# Editing a minibinder against a putative integron gene cassette protein

The target, a putative bacterial integron gene cassette protein: MPKIVVTPVFPILESVISRFYGQGALSPTRKHDDIWLEIEQSYELPDLRKILLELQALQSLDDNDLLNLWSKNSAYDFQAPIDARNFFKFFTRWIHSAVHVA

The starting binder, 76 residues long: SSPEENLAFVERAIAYLERKAAELEARLAAGGENEEEIARELKIVKFLLMIAREAKEEGAPEDKVSFLREQLGPRQ

The predicted pose of the binder on its target:
Amino acid sequence: MPKIVVTPVFPILESVISRFYGQGALSPTRKHDDIWLEIEQSYELPDLRKILLELQALQSLDDNDLLNLWSKNSAYDFQAPIDARNFFKFFTRWIHSAVHVA
Amino acid sequence: SSPEENLAFVERAIAYLERKAAELEARLAAGGENEEEIARELKIVKFLLMIAREAKEEGAPEDKVSFLREQLGPRQ
């Protein structure tokens, strides 16, 4: 039997994290808001809506699963699962605002 | 930090962000060569102000205070 290919549960969001928080993307002087604005400017509205849908679905994951999603896609690690939870909470707030203001 | 310290911080953050937003709005109205950068900063300031006002209404919950401290504070 062929091996089961593990499909990412959040493929668009994982791509976004890898692109903007992965190796070579981070700068010590940039704050999350600066990065979130860059994300907003890098995607068309339909893709921002897809990102928002995945962020909303992410809310059902527990803190450890959220931390693992972050850690496998970024060059940066949060100290605790609650820090990842808080990051995605405010990131969702940003993206929601971007989608509904346009 | 203590609940009293968190509330005091949130109130200072609101005052700072309101003043910053007014300054940026005045610069945009005056026009000039940095309009894109000013608009970008204003968007960030308005987002942080929304979060700070919510934090005040909610009694400065730790998640919002922590986020605001990170986004507003320089490293010491």

The site is mostly helical. Target residues Trp36, Leu37, Phe90 and Trp94 offer a hydrophobic surface, which the binder covers with Ile44, Phe47 and Ile51 from helix 2 and Phe67 from helix 3. Binder Lys43, Glu54 and Asp63 form salt bridges with target Glu40, Arg93 and Lys89, respectively. The end of helix 3 and the following loop meet the target's Lys31 to Asp33 stretch.

All structures and binding outcomes here are a model's in silico predictions, with nothing measured. Each design edits the best binder so far, the incumbent, and is compared with it.

## The hydrophobic face and the end of helix 3

I51R+E70M ranks far lower than the starting design. Binder Ile51 originally rests against target Phe90, while binder Glu70 makes a backbone hydrogen bond to target Lys31. After the edits, the model cannot place the binder reliably. Putting a charged arginine against a hydrophobic patch is a plausible cause, since methionine could in principle keep a backbone bond, but the two effects are not separated.

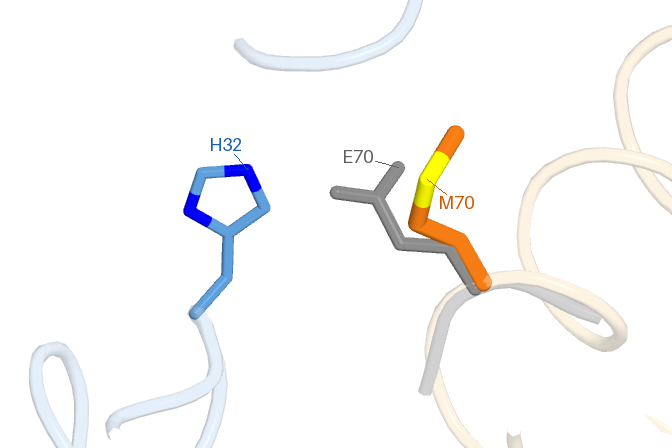
E70M near target His32, with the variant laid onto the earlier pose, the old side chain in gray, the new one in orange and the target residue in blue. Each close-up shows one of several predicted models, with close polar atoms joined by dashes; the text counts only contacts that most of the models share.

I44N+F47Y comes out behind in the prediction. In the incumbent, binder Ile44 lies against target Asp33, Asp34, Leu37 and Trp94, and binder Phe47 against Trp36, Arg93 and Trp94. The edited binder docks differently: its Asn44 meets target Pro8, and its Tyr47 sits on target Gln56 and Ala57, hydrogen bonding to Gln56 and the Leu53 backbone. Making the middle of helix 2 more polar probably spoils its match to the original patch.

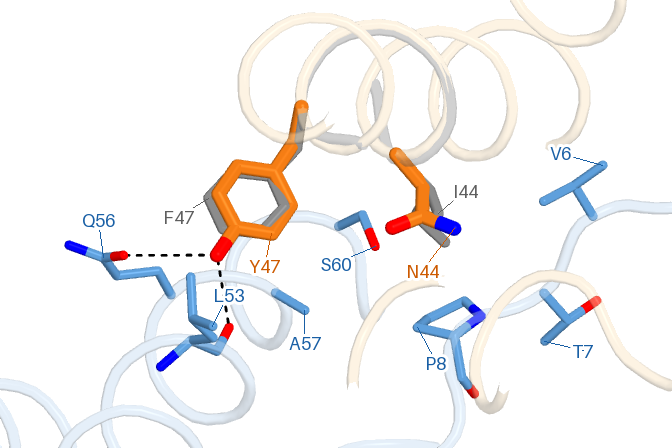
I44N+F47Y, with the old binder laid onto the new pose, near target residues including Pro8, Leu53, Gln56 and Ala57.

With I44L+D63E, computed binding goes down sharply. Both edits look conservative, yet no dependable binding mode emerges. Leucine branches differently from the isoleucine fitted against target Leu37 and Trp94, and glutamate lengthens the side chain paired with target Lys89. Either could upset the geometry, and there are no reliable new contacts to tell which.

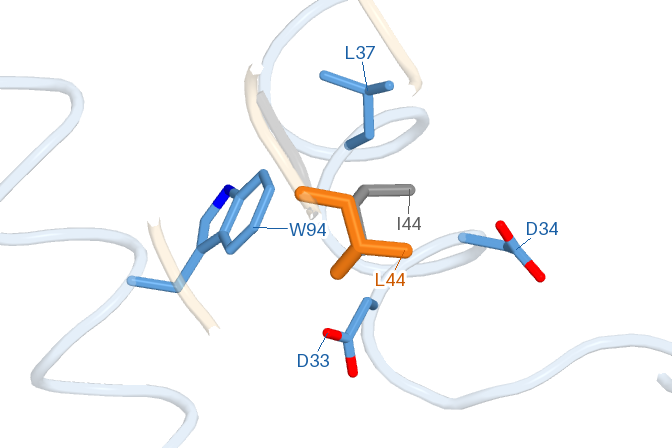
I44L, with the variant laid onto the earlier pose, beside target Asp33, Asp34, Leu37 and Trp94.

Q71Y scores far below the incumbent. Binder Gln71, at the end of helix 3, hydrogen bonds to the backbone of target His32 and leans on Asp33. With tyrosine, the binder's placement becomes uncertain. A bulky, rigid ring likely cannot approach that backbone as a flexible polar side chain can.

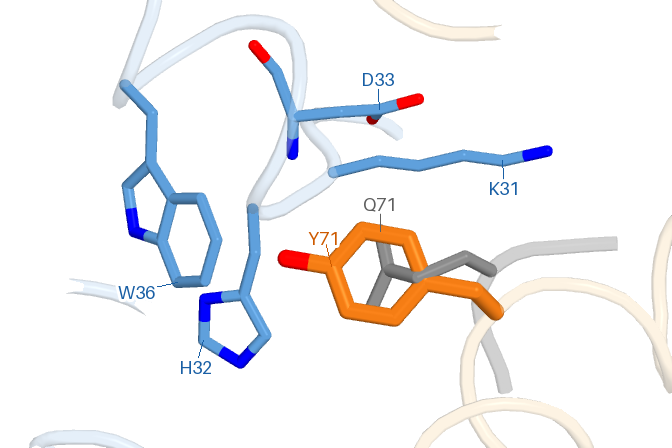
Q71Y with target Lys31, His32, Asp33 and Trp36.

## Helix 2 along the target's Leu37, Glu40 and Trp94

K43L is predicted to diminish binding greatly. Binder Lys43 forms a salt bridge with target Glu40, whereas leucine only grazes target Leu37 and Trp94. Binder Arg40 picks up a contact with target Gln41, but that apparently cannot repay the loss of a charge pair.

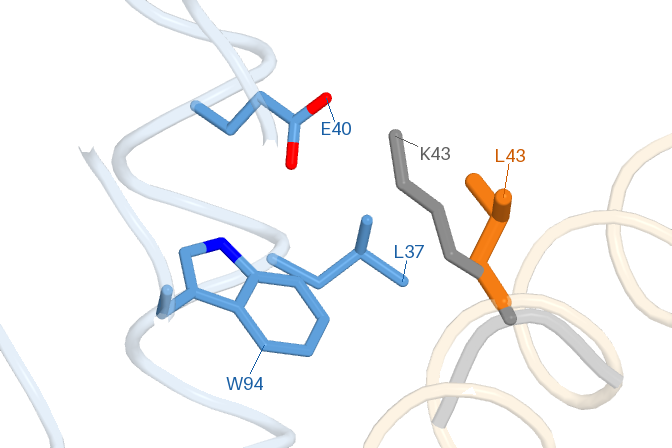
K43L with target Leu37, Glu40 and Trp94.

E36R comes out ahead in the prediction and becomes the incumbent. Binder Glu36, early in helix 2, has no stable contact, and arginine just brushes target Gln41. Elsewhere, binder Lys43 gains packing against target Leu37, and binder Arg75 gains a salt bridge to target Asp33. The benefit may be indirect, or may reflect a better charge match to the acidic target helix; the local contact alone explains little.

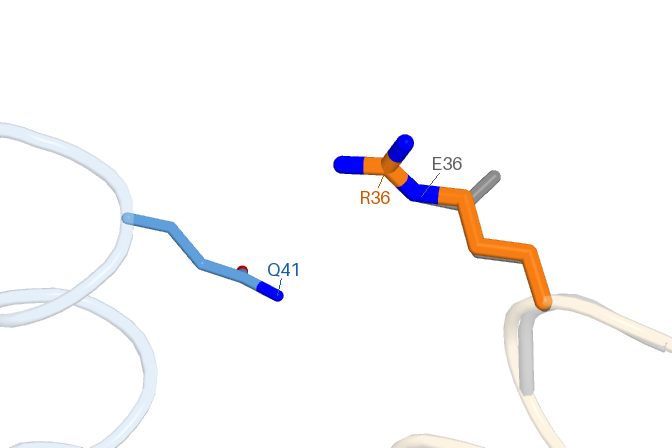
E36R with target Gln41.

F47Y+L48F ranks much lower than this new incumbent. Binder Phe47 had been nestled among target Trp36, Arg93 and Trp94, with binder Leu48 only skimming target Asp33. The model now finds no convincing arrangement. A hydroxyl is costly to bury without a partner, and a ring at position 48 could crowd the interface. Both designs containing Tyr47 fall behind, though neither tests it alone.

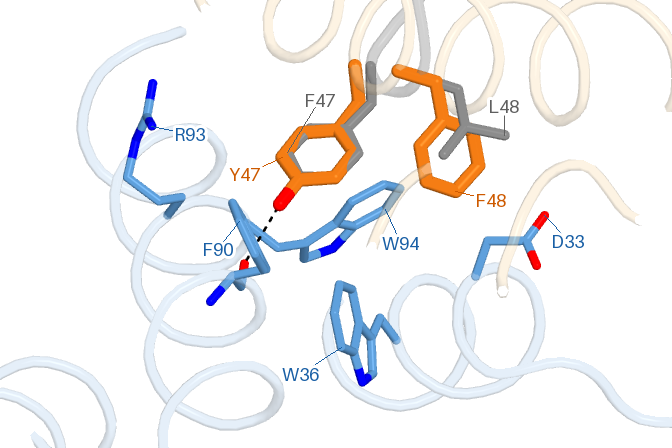
F47Y+L48F with target Asp33, Trp36, Phe90, Arg93 and Trp94.

## Helix 3 and the polar rim

E23S+K64Y is predicted to boost binding, and both edits are carried forward. Binder position 23, in helix 1, has no lasting target contact in either form. Binder Lys64 touches target Phe90 but holds its positive charge close to target Arg93. Tyrosine removes that repulsion and lays its ring against target Lys89 and Phe90. This makes K64Y the likelier contributor, although an indirect effect of E23S remains possible.

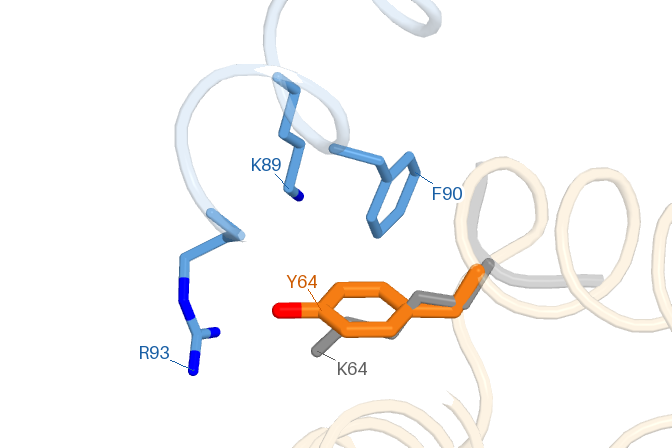
K64Y with target Lys89, Phe90 and Arg93.

With R40N+Q71E, computed binding goes up, and this design takes over as the incumbent. Binder Asn40 keeps arginine's contact with target Leu37 and adds a hydrogen bond to Gln41. Binder Glu71 retains the hydrogen bonds that glutamine by now makes to the target His32 and Asp33 backbone. It also settles against His32, while giving up a backbone bond to target Lys31. A carboxylate accepts hydrogen bonds well from backbone NH groups, which may offset its closeness to the negative Asp33. Either edit could account for the gain.

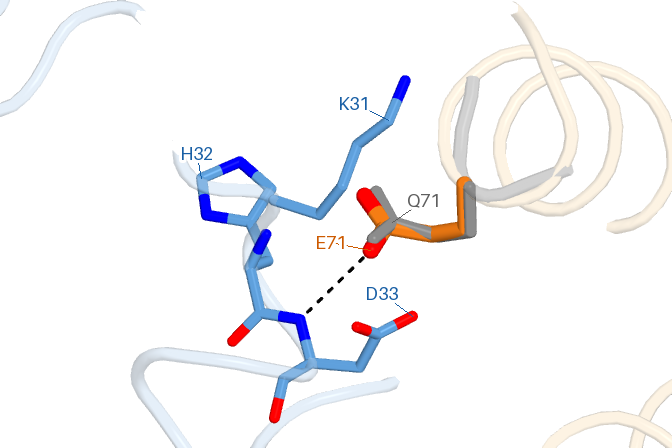
Q71E with target Lys31, His32 and Asp33.

## The aromatic patch and the target's Arg93

F47G+F67M scores below the incumbent. Glycine removes the binder ring that spans target Trp36, Arg93 and Trp94, leaving only a faint touch on Trp94. Binder Met67 still reaches target Trp36 and Phe90, as phenylalanine did. Other contacts rearrange: binder Ile44 loses target Trp94, for example, while binder Leu48 and Met50 pick up target Asp33 and Ser97. These additions probably cannot make up for a hollow in the center of the interface.

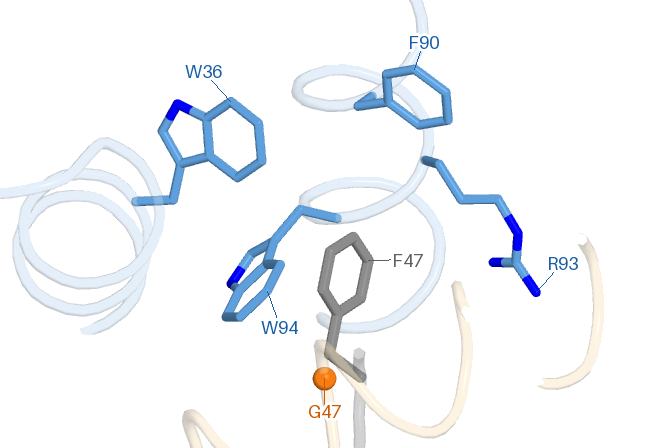
F47G with target Trp36, Phe90, Arg93 and Trp94.

F47M+E54L falls far behind in the prediction. Binder Met47 contacts target Trp94 and Ser97 but no longer Trp36 or Arg93. Binder Leu54 replaces the salt bridge to target Arg93 with simple packing, and binder Ile51 loses touch with that arginine. Poorer coverage of the aromatic patch is a reasonable suspect, but the contacts do not explain why this pair costs more than the one containing glycine.

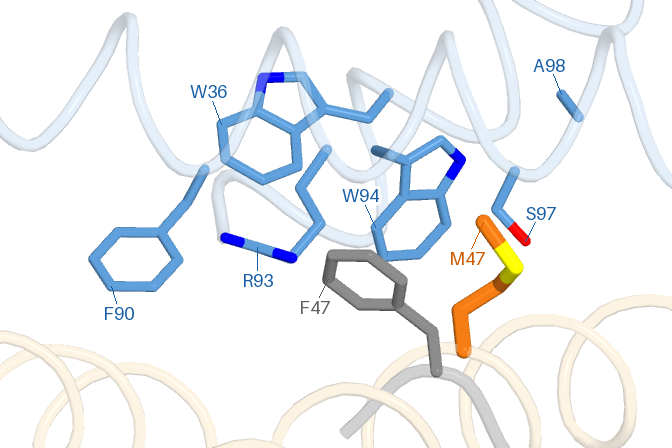
F47M with target Trp36, Phe90, Arg93, Trp94, Ser97 and Ala98.

R36K+E54V ranks about level with the incumbent, which stays. Binder Lys36 loses arginine's slight contact with target Gln41. Binder Val54 scarcely reaches target Arg93, and binder Ile51 lets go of it, but binder Tyr64 now both hydrogen bonds to it and lies against it. The salt bridge from position 54 therefore seems dispensable here, perhaps because the tyrosine compensates.

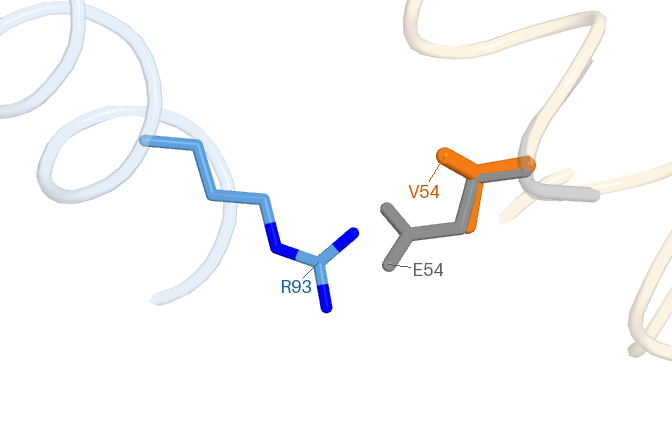
E54V with target Arg93.

E54D+E71Q leaves computed binding essentially unchanged and is not kept. Binder Asp54, though shorter, still pairs with target Arg93. Binder Gln71 holds the target His32 and Asp33 backbone and regains its bond to Lys31, while binder Arg75 loses its bond to target Thr29. Glutamine and glutamate both seem to suit position 71, which hints, without proving it, that Asn40 mattered in the earlier gain.

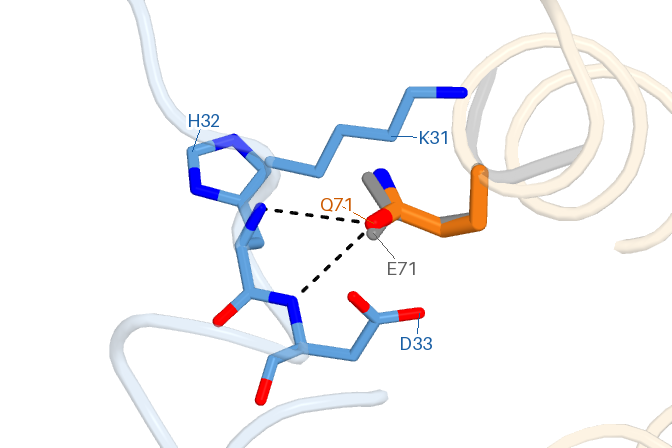
E71Q with target Lys31, His32 and Asp33.

## The C-terminal loop and the flanking charges

F67I+R75H is predicted to diminish binding. Binder Phe67 bridges target Trp36 and Phe90, whereas isoleucine reaches only Phe90. In the loop, binder Arg75 hydrogen bonds to the target Thr29 backbone, lies along Lys31 and pairs with Asp34. The shorter, mostly neutral histidine keeps none of this. Binder Glu70 also trades its bond to target Lys31 for one to His32. Both edits remove contacts, so both may contribute.

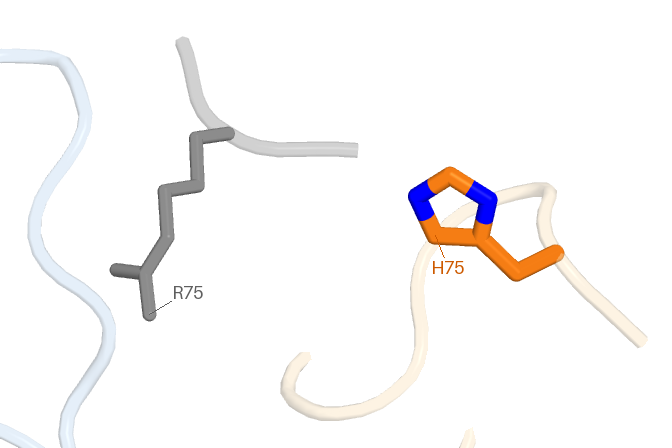
R75H, with the old binder laid onto the new pose and no target residue close enough to draw.

I51A+P74Q ranks lower than the incumbent. Alanine is too short to maintain binder Ile51's contacts with target Phe90 and Arg93. Binder Gln74 rests against target Lys31 but lacks the backbone hydrogen bond made by proline. Binder Gly73 loses its bond to Lys31 too, and binder Arg75 drops target Thr29 while gaining a salt bridge to Asp33. Less hydrophobic burial and a looser loop are both plausible costs.

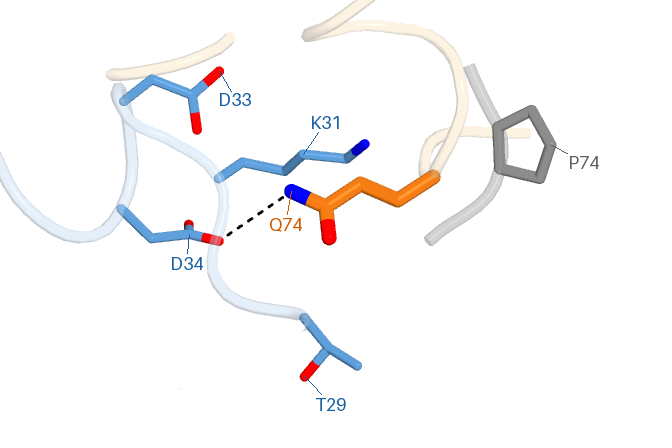
P74Q with target Thr29, Lys31, Asp33 and Asp34.

With K43Y+E70K, computed binding drops steeply. Binder Tyr43 contacts target Leu37, Glu40 and Trp94, but offers Glu40 a hydrogen bond in place of a salt bridge. Binder Lys70 makes only glancing contact with target Lys31 and Asp83. The pose shifts, the backbone bonds from binder positions 70, 73 and 74 to target Lys31 disappear, and binder Phe47 leaves target Trp36. As with K43L, the result fits a need for positive charge at position 43, though E70K may share the blame.

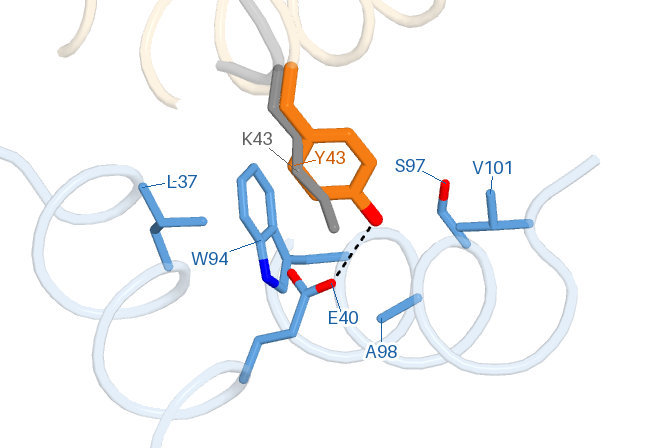
K43Y with target residues including Leu37, Glu40 and Trp94.

D63F comes out behind in the prediction. Binder Phe63 touches target Asn86, Lys89 and Phe90, but forfeits aspartate's salt bridge to Lys89. Binder Tyr64 also loses that lysine, and binder Ile51 loses target Arg93. At this edge of the site, a matched charge appears to be worth more than extra hydrophobic surface.

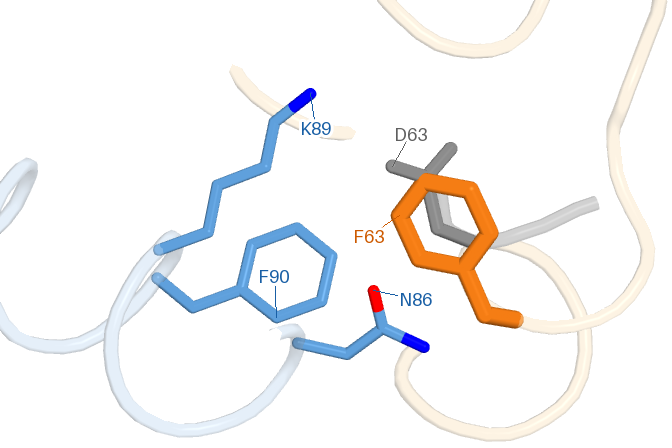
D63F with target Asn86, Lys89 and Phe90.

## The interface as a whole

The best design carries E23S+E36R+R40N+K64Y+Q71E. It ranks far higher than the start, and its interface is predicted with confidence.

Its sequence: SSPEENLAFVERAIAYLERKAASLEARLAAGGENEREIANELKIVKFLLMIAREAKEEGAPEDYVSFLREELGPRQ

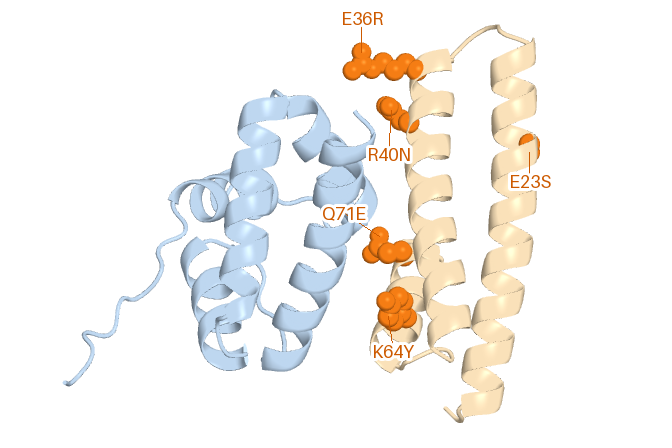
The final complex, with the target in pale blue, the binder in pale orange and the side chains that differ from the start as orange spheres.

The predictions favor a hydrophobic center of binder Ile44, Phe47, Ile51 and Phe67 over target Trp36, Leu37, Phe90 and Trp94. Every design that shrinks, reshapes or adds polarity to this group falls behind, although each contains two edits.

Around that center, they favor binder Lys43 opposite target Glu40 and binder Asp63 opposite target Lys89, while binder position 54 is more forgiving. Arginine beats glutamate at binder position 36. A neutral aromatic at 64 and a small hydrogen-bonding amide at 40 each belong to an improved pair. Along the target's Thr29 to Asp34 stretch, the preferred binders have glutamate or glutamine at 71 and keep Glu70 and the Gly73, Pro74 and Arg75 loop.

The predictions argue against a bulky ring at binder position 71, against disturbing that loop, and against trading the salt bridges at 43 and 63 for hydrophobic contact.